Scientist: The target is a toxin from Bacteroidota, possibly just one domain of it: MAKIRLSRKAIADLDGIWDYTVETWSEDQAVVYYRQIHTSILGLNRLPAFLEKKYEIIKPGLMGHKVGHHIIFYRKHRDGSIWVVRILHERMDYQRHLKATYGP

The starting binder is a nanobody, numbered sequentially along its chain: QVQLVESGGGLVQAGGSLRLSCAASGLTSSINGMGWFRQAPGKEREFVAAIILFDLPVYADSVKGRFTISRDNSKNTQYLQMNSLKPEDTAVYYCAASRSFVSITAEKFDYWGQGTQVTVSS

Here is the predicted structure of the unmutated complex.
């Protein structure tokens, strides 16, 4: 059905979250949290509008969806596919981190 | 105790296809990721493909659109379908397993197979 792709930076974001969660809490807690992230990513193309936040000021077409303490930043393509751009902690400076992402 | 055994390598002409298999045994509950790497002579081992976050495939840019990773959990086997092969794809291909759900760097993989040779002639 809809294709889901993660950018290299989004994969690195997830790797850092894994390292932090395992180091700070436990592998069991990291697995639970990653199940939540996975479920959220799989559902991005079917989100009700009130759960989608538009970040147009940062980049036209950029969307965000909160899961736990992080925001999944993504774009939708016309064919229904989803491109996950970044997964950033909710307290981070989104504008700075996302502008670095949109380079070539 | 964890063992990964690759198969399906061989010689193929450019434009051809091969399917690699990785049979896993002795997997523990702490093994959360599996993927493919390759190493050409004189080069560093490089990432090819992995399934991360339980079921999401990711690919190196050099193989996107040509390679497809999949798995059969009932057989503890992972597959790499390689289409439109180029001479640049010539390498030893390694199956690898990790405790992380999201790693695509070789340093994060704890278990490795012996490798299977793929040779693509021009």

All structures and binding outcomes here are computed predictions, not measurements.

What happens when the binder's CDR2 changes from leucine 53 to alanine?

Colleague: Predicted binding is reduced. Leu53 rests against the target's Leu14 and Tyr34, and its backbone hydrogen-bonds to His38. With alanine the complex cannot be placed reliably; a methyl group probably covers too little of that largely hydrophobic surface.

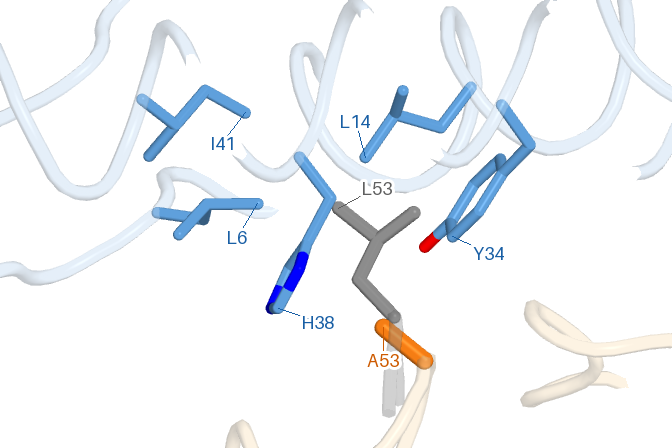
Leucine 53 to alanine near Leu14, Tyr34 and His38, with the old side chain gray, the new one orange and target residues blue. Here and below, any dashes link polar atoms that lie close in one sampled model; a bond that most other predictions lack is treated as absent in the text.

Scientist: And valine 102 to phenylalanine, in CDR3?

Colleague: That candidate scores below the incumbent, still the starting design. Val102 sits against the target's Leu14, Asp15 and Tyr34. Phenylalanine yields no dependable binding geometry, perhaps because its ring needs more room than these helical residues leave.

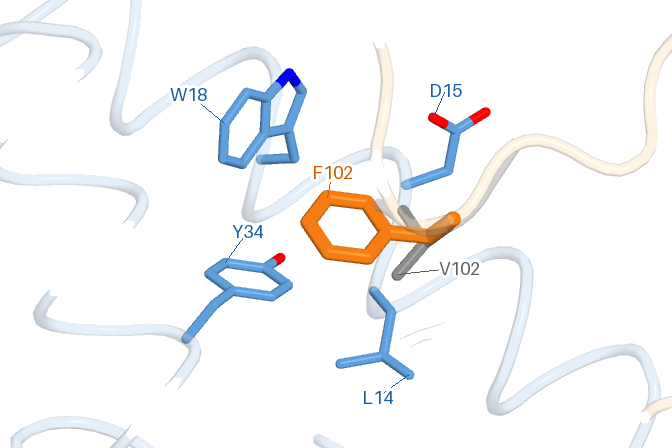
Valine 102 to phenylalanine beside the target's Leu14, Asp15 and Tyr34.

Scientist: What about valine 102 to lysine?

Colleague: It is predicted to weaken binding greatly, and again the arrangement is uncertain. Although the target's Asp15 offers an opposite charge, a long, charged side chain may fit poorly beside Leu14 and Tyr34.

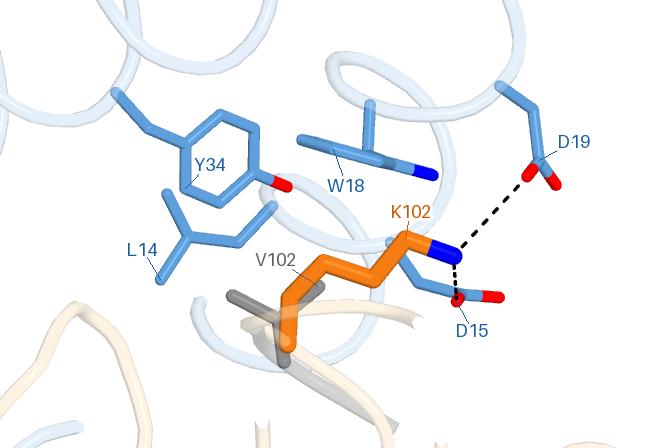
Valine 102 to lysine among the target's Leu14, Asp15, Asp19 and Tyr34.

Scientist: How does phenylalanine 54 to tyrosine fare in CDR2?

Colleague: Predicted binding is essentially unchanged, so the incumbent stays. Phe54 lies along the target's Tyr34, Arg35 and His38; tyrosine keeps the latter two. An unfavorable approach between the binder's framework Lys64 and the target's Arg5 also disappears. The ring seems to tolerate a hydroxyl without profiting from it.

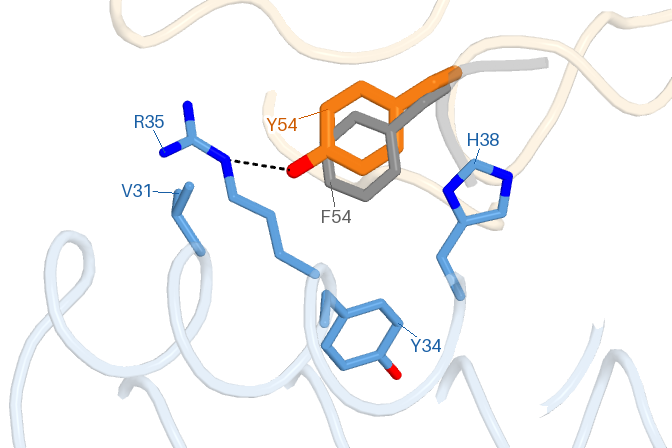
Phenylalanine 54 to tyrosine alongside the target's Tyr34, Arg35 and His38.

Scientist: And its neighbor, aspartate 55 to phenylalanine?

Colleague: That mutation is predicted to weaken binding. Asp55 both touches and hydrogen-bonds to the target's His38. Phenylalanine's side chain cannot make that bond, which may be why no trustworthy complex emerges.

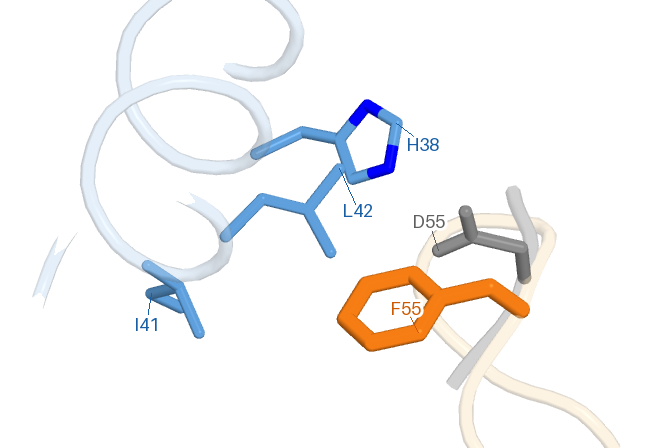
Aspartate 55 to phenylalanine near the target's His38, Ile41 and Leu42.

Scientist: What does leucine 53 to phenylalanine do?

Colleague: Predicted binding is greatly improved, making this the incumbent. The ring keeps the target's Leu14 and Tyr34, reaches Ile37, and presses against His38 in place of the backbone hydrogen bond. The binder's Leu56 also meets Leu6 on a target strand. Fuller hydrophobic coverage plausibly explains the gain.

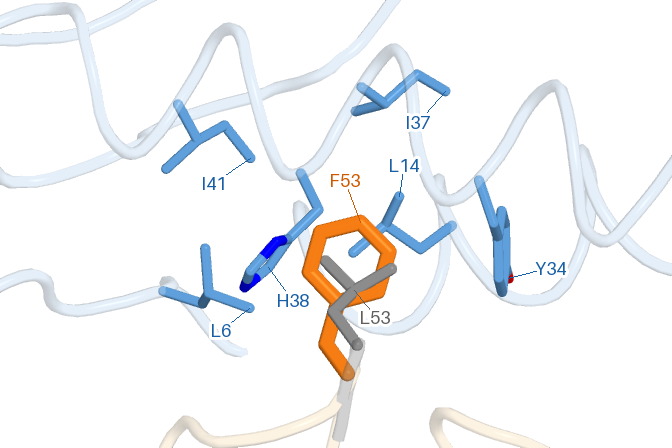
Leucine 53 to phenylalanine with the target's Leu14, Tyr34, Ile37 and His38.

Scientist: With Phe53 in place, what about isoleucine 52 to valine, also in CDR2?

Colleague: It scores below the incumbent. Ile52 leans on the target's Ile11, whereas valine loses that contact and only grazes Leu6. Being one carbon shorter apparently costs it the reach.

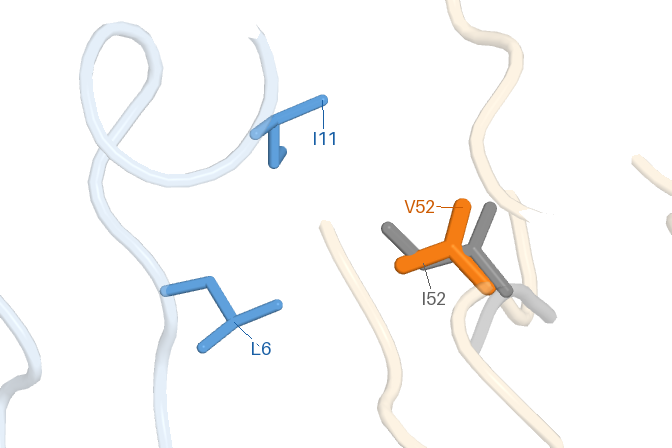
Isoleucine 52 to valine near the target's Leu6 and Ile11.

Scientist: And phenylalanine 53 to tryptophan?

Colleague: Predicted binding is sharply reduced. Tryptophan retains the target's Leu14, Tyr34, Ile37 and His38 and even adds Ile41, so the contacts don't explain the drop. The larger ring system may be awkward to accommodate.

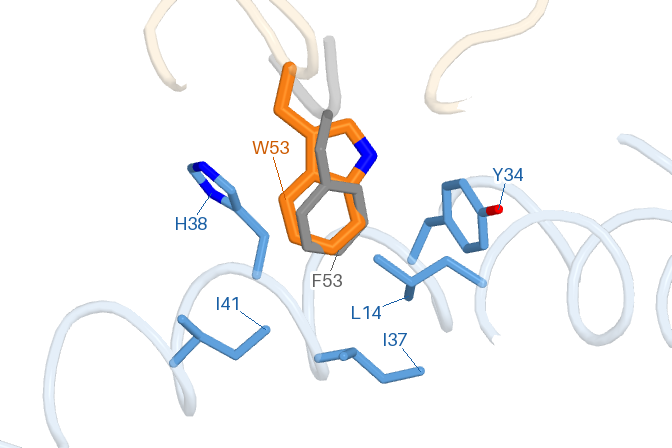
Phenylalanine 53 to tryptophan among the target's Leu14, Tyr34, Ile37, His38 and Ile41.

Scientist: What comes of serine 100 to arginine, in CDR3?

Colleague: It is predicted to strengthen binding and becomes the incumbent. Ser100 only brushes the target's Asp15. Arginine forms salt bridges with Asp15 and Asp19 and hydrogen-bonds to the Asp15 backbone. Those aspartates sit one helical turn apart, so a long, positive side chain can engage both. That seems to outweigh the binder's Leu56 leaving the target's Ile4.

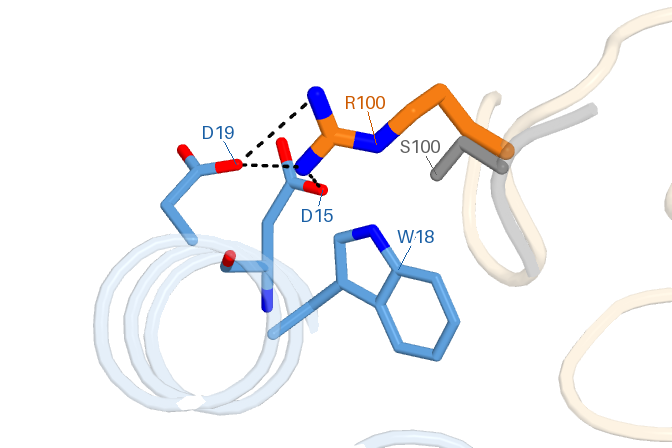
Serine 100 to arginine beside the target's Asp15, Trp18 and Asp19.

Scientist: Carrying Phe53 and Arg100 forward, how does phenylalanine 54 to isoleucine compare?

Colleague: It scores far below the incumbent. Isoleucine keeps the target's His38 but loses Tyr34 and Arg35. CDR3 contacts shift too: Val102 trades the target's Asp15 for Tyr34, and Arg100 loses its bond to the Asp15 backbone. A branched side chain seems a poor substitute for a flat ring here.

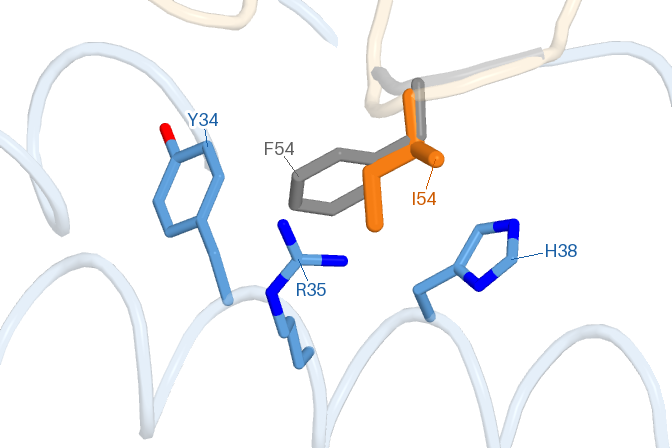
Phenylalanine 54 to isoleucine by the target's Tyr34, Arg35 and His38.

Scientist: And phenylalanine 54 to glycine?

Colleague: Predicted binding is reduced. Glycine makes no lasting contact, and the binder's Ile52, Phe53 and Leu56 lose the target's Ile11, Ile37 and Leu6, respectively, though Val102 gains Tyr34. The ring may help seat all of CDR2. The contacts don't tell us why glycine costs less than isoleucine.

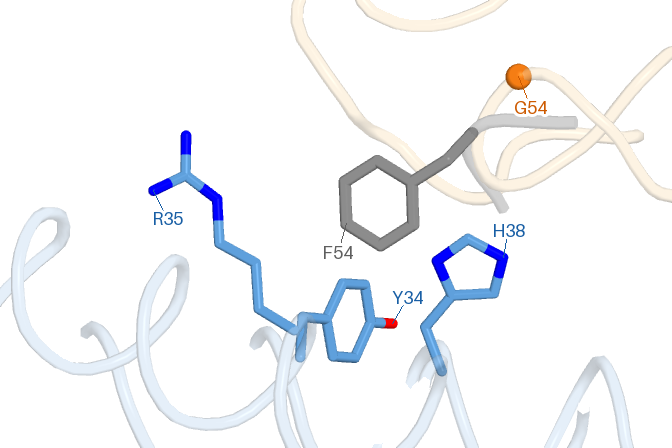
Phenylalanine 54 to glycine near the target's Tyr34, Arg35 and His38.

Scientist: Suppose we combine phenylalanine 54 to histidine, leucine 56 to arginine, tyrosine 59 to tryptophan and lysine 108 to histidine?

Colleague: Predicted binding falls steeply, and no reliable complex is modelled. Besides Phe54's contacts, the incumbent has Leu56 against the target's Leu6, Tyr59 skimming Arg8, and CDR3's Lys108 salt-bridged to Asp15. Putting a charge beside Leu6 or removing one beside Asp15 could hurt, but no mutation can be singled out.

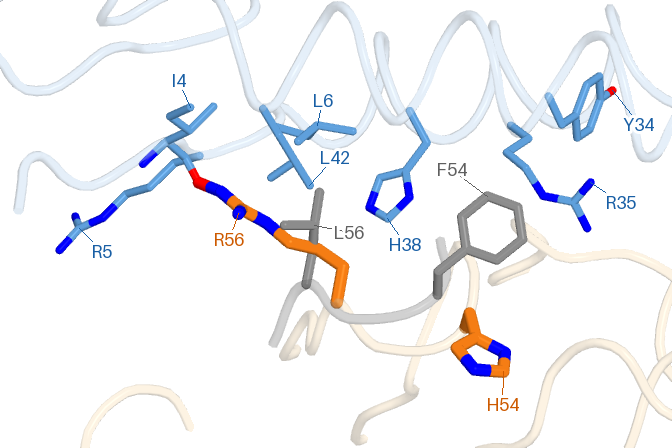
Leucine 56 to arginine and phenylalanine 54 to histidine, with the target's Arg5, Leu6, Tyr34, Arg35 and His38.

Scientist: What about isoleucine 52 to leucine, phenylalanine 54 to tryptophan, aspartate 55 to glutamine and tyrosine 59 to arginine?

Colleague: Together they are predicted to weaken binding substantially. Leu52 still reaches the target's Ile11, but Trp54 finds no stable partner, Gln55 loses the His38 hydrogen bond, and Arg59 approaches the target's similarly charged Lys3. The binder's Phe53, Leu56 and Arg100 also shed contacts, while Val102 and Lys108 gain some. The causes cannot be separated.

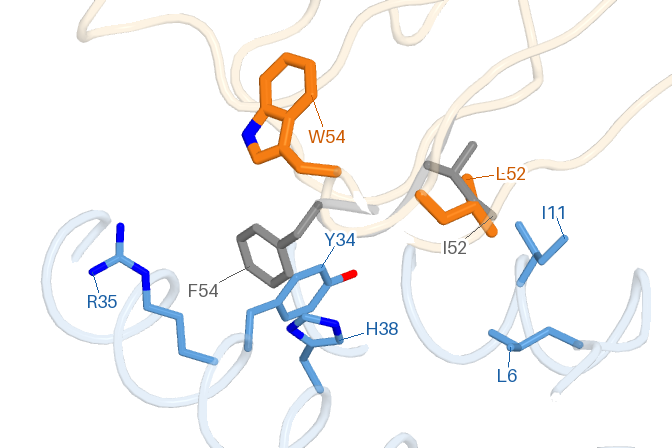
Phenylalanine 54 to tryptophan and isoleucine 52 to leucine, with the target's Ile11, Tyr34, Arg35 and His38.

Scientist: And phenylalanine 53 to tyrosine, phenylalanine 54 to glycine, phenylalanine 101 to tryptophan and valine 102 to phenylalanine?

Colleague: That candidate scores well below the incumbent, with no credible placement on the target. All four original residues contact target helices, CDR3's Phe101 lying against Trp18, Val31 and Tyr34. Gly54 and Phe102 each reduce predicted binding alone, so this says little about Tyr53 or Trp101.

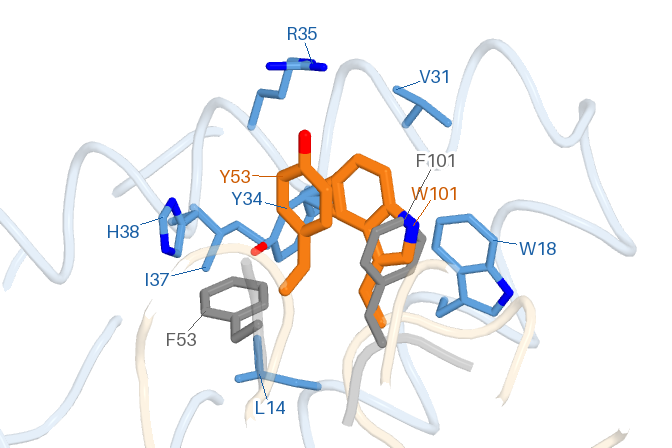
Phenylalanine 53 to tyrosine and phenylalanine 101 to tryptophan, with the target's Leu14, Trp18, Val31, Tyr34 and His38.

Scientist: How about phenylalanine 54 to leucine, tyrosine 59 to proline, arginine 100 to lysine and phenylalanine 101 to valine?

Colleague: Predicted binding is greatly reduced. Lys100 keeps the salt bridges to the target's Asp15 and Asp19 and touches Trp18, but lacks the backbone hydrogen bond. Val101 no longer reaches Val31. Neither Leu54 nor Pro59 holds onto the target, and the binder's Ile52, Phe53 and Leu56 lose contacts. Diminished hydrophobic packing is a plausible cause, though no mutation is isolated.

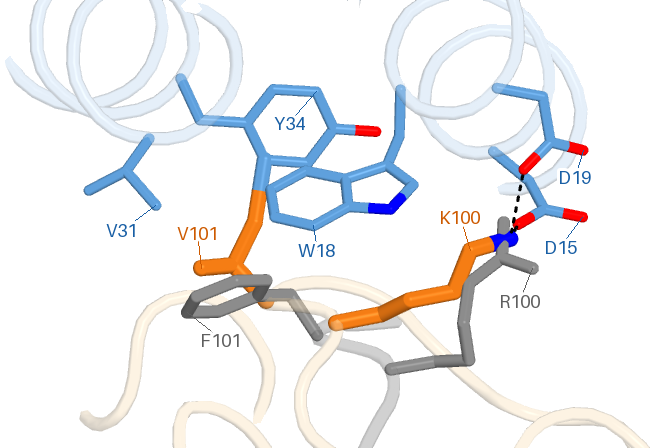
Arginine 100 to lysine and phenylalanine 101 to valine, with the target's Asp15, Trp18, Asp19, Val31 and Tyr34.

Scientist: What happens with serine 30 to arginine, phenylalanine 53 to leucine, leucine 56 to isoleucine and valine 102 to alanine?

Colleague: Predicted binding is improved, and this becomes the incumbent. In CDR1, where Ser30 has no regular partner, Arg30 forms a salt bridge with the target's Glu27. The binder's Arg99 also pairs with Glu27, and Ser103 hydrogen-bonds to Asp15. Ile56 keeps the target's Leu6, Ala102 keeps Leu14 and Asp15 but loses Ile11, and Leu53 keeps Tyr34 and His38 but loses Leu14 and Ile37. The polar gains may outweigh the lost packing, but the credit belongs to the set.

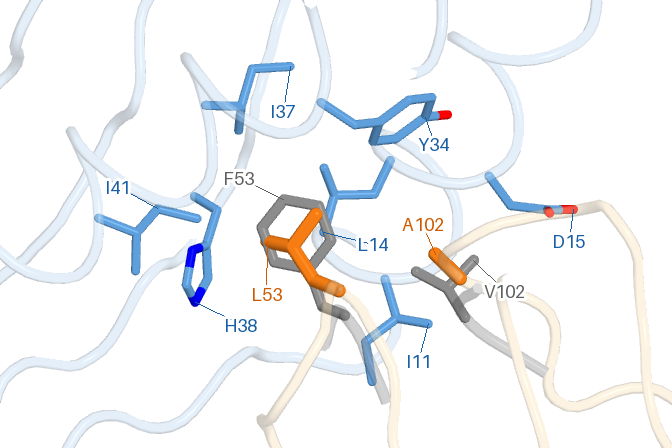
Phenylalanine 53 to leucine and valine 102 to alanine, with the target's Ile11, Leu14, Asp15, Tyr34, Ile37 and His38.

Scientist: From there, what does aspartate 55 to arginine do?

Colleague: It scores far below the incumbent. Arginine gives up the hydrogen bond to the target's His38 and lies against Leu42 instead, while the binder's Phe54 loses Tyr34 and Arg35. Ile52 and Leu53 gain contacts and Lys64 moves clear of the target's Arg5, apparently without compensating. As with phenylalanine, losing aspartate's bond to His38 may be the problem.

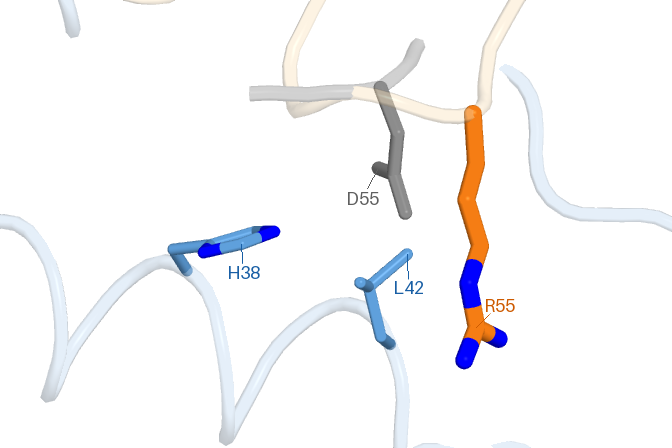
Aspartate 55 to arginine near the target's His38 and Leu42.

Scientist: Which design is best overall?

Colleague: The one carrying serine 30 to arginine, leucine 56 to isoleucine, serine 100 to arginine and valine 102 to alanine, with position 53 back at leucine. Its modelled interface is confident and its predicted binding far above the start: QVQLVESGGGLVQAGGSLRLSCAASGLTSRINGMGWFRQAPGKEREFVAAIILFDIPVYADSVKGRFTISRDNSKNTQYLQMNSLKPEDTAVYYCAASRRFASITAEKFDYWGQGTQVTVSS

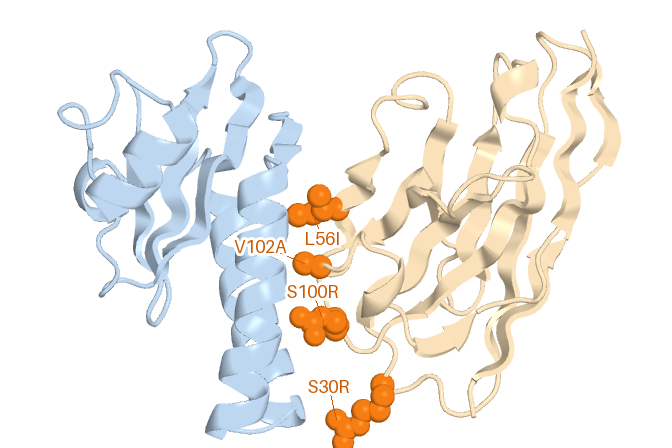
The whole final complex, with the target pale blue, the binder pale orange and side chains that differ from the start as orange spheres.

Scientist: So what does this target want from a binder?

Colleague: The predictions favor well-sized hydrophobic side chains against its helices, supported by complementary polar groups. In CDR2, that means isoleucine at 52 for the target's Ile11, leucine or phenylalanine at 53, and phenylalanine or tyrosine at 54 along Arg35 and His38. Aspartate at 55 bonds to His38, and leucine or isoleucine at 56 covers Leu6.

In CDR3, they favor keeping Phe101 against the target's Trp18, Val31 and Tyr34, though it is never varied alone, and a small valine or alanine at 102. Positive side chains suit the acidic residues: the binder's Arg100 at Asp15 and Asp19 has the clearest support, while Lys108 meets Asp15, and Arg30 and Arg99 meet Glu27.

They disfavor shortening position 52, alanine or tryptophan at 53, dropping the ring at 54, phenylalanine or arginine at 55, and bulky or long, charged side chains at 102.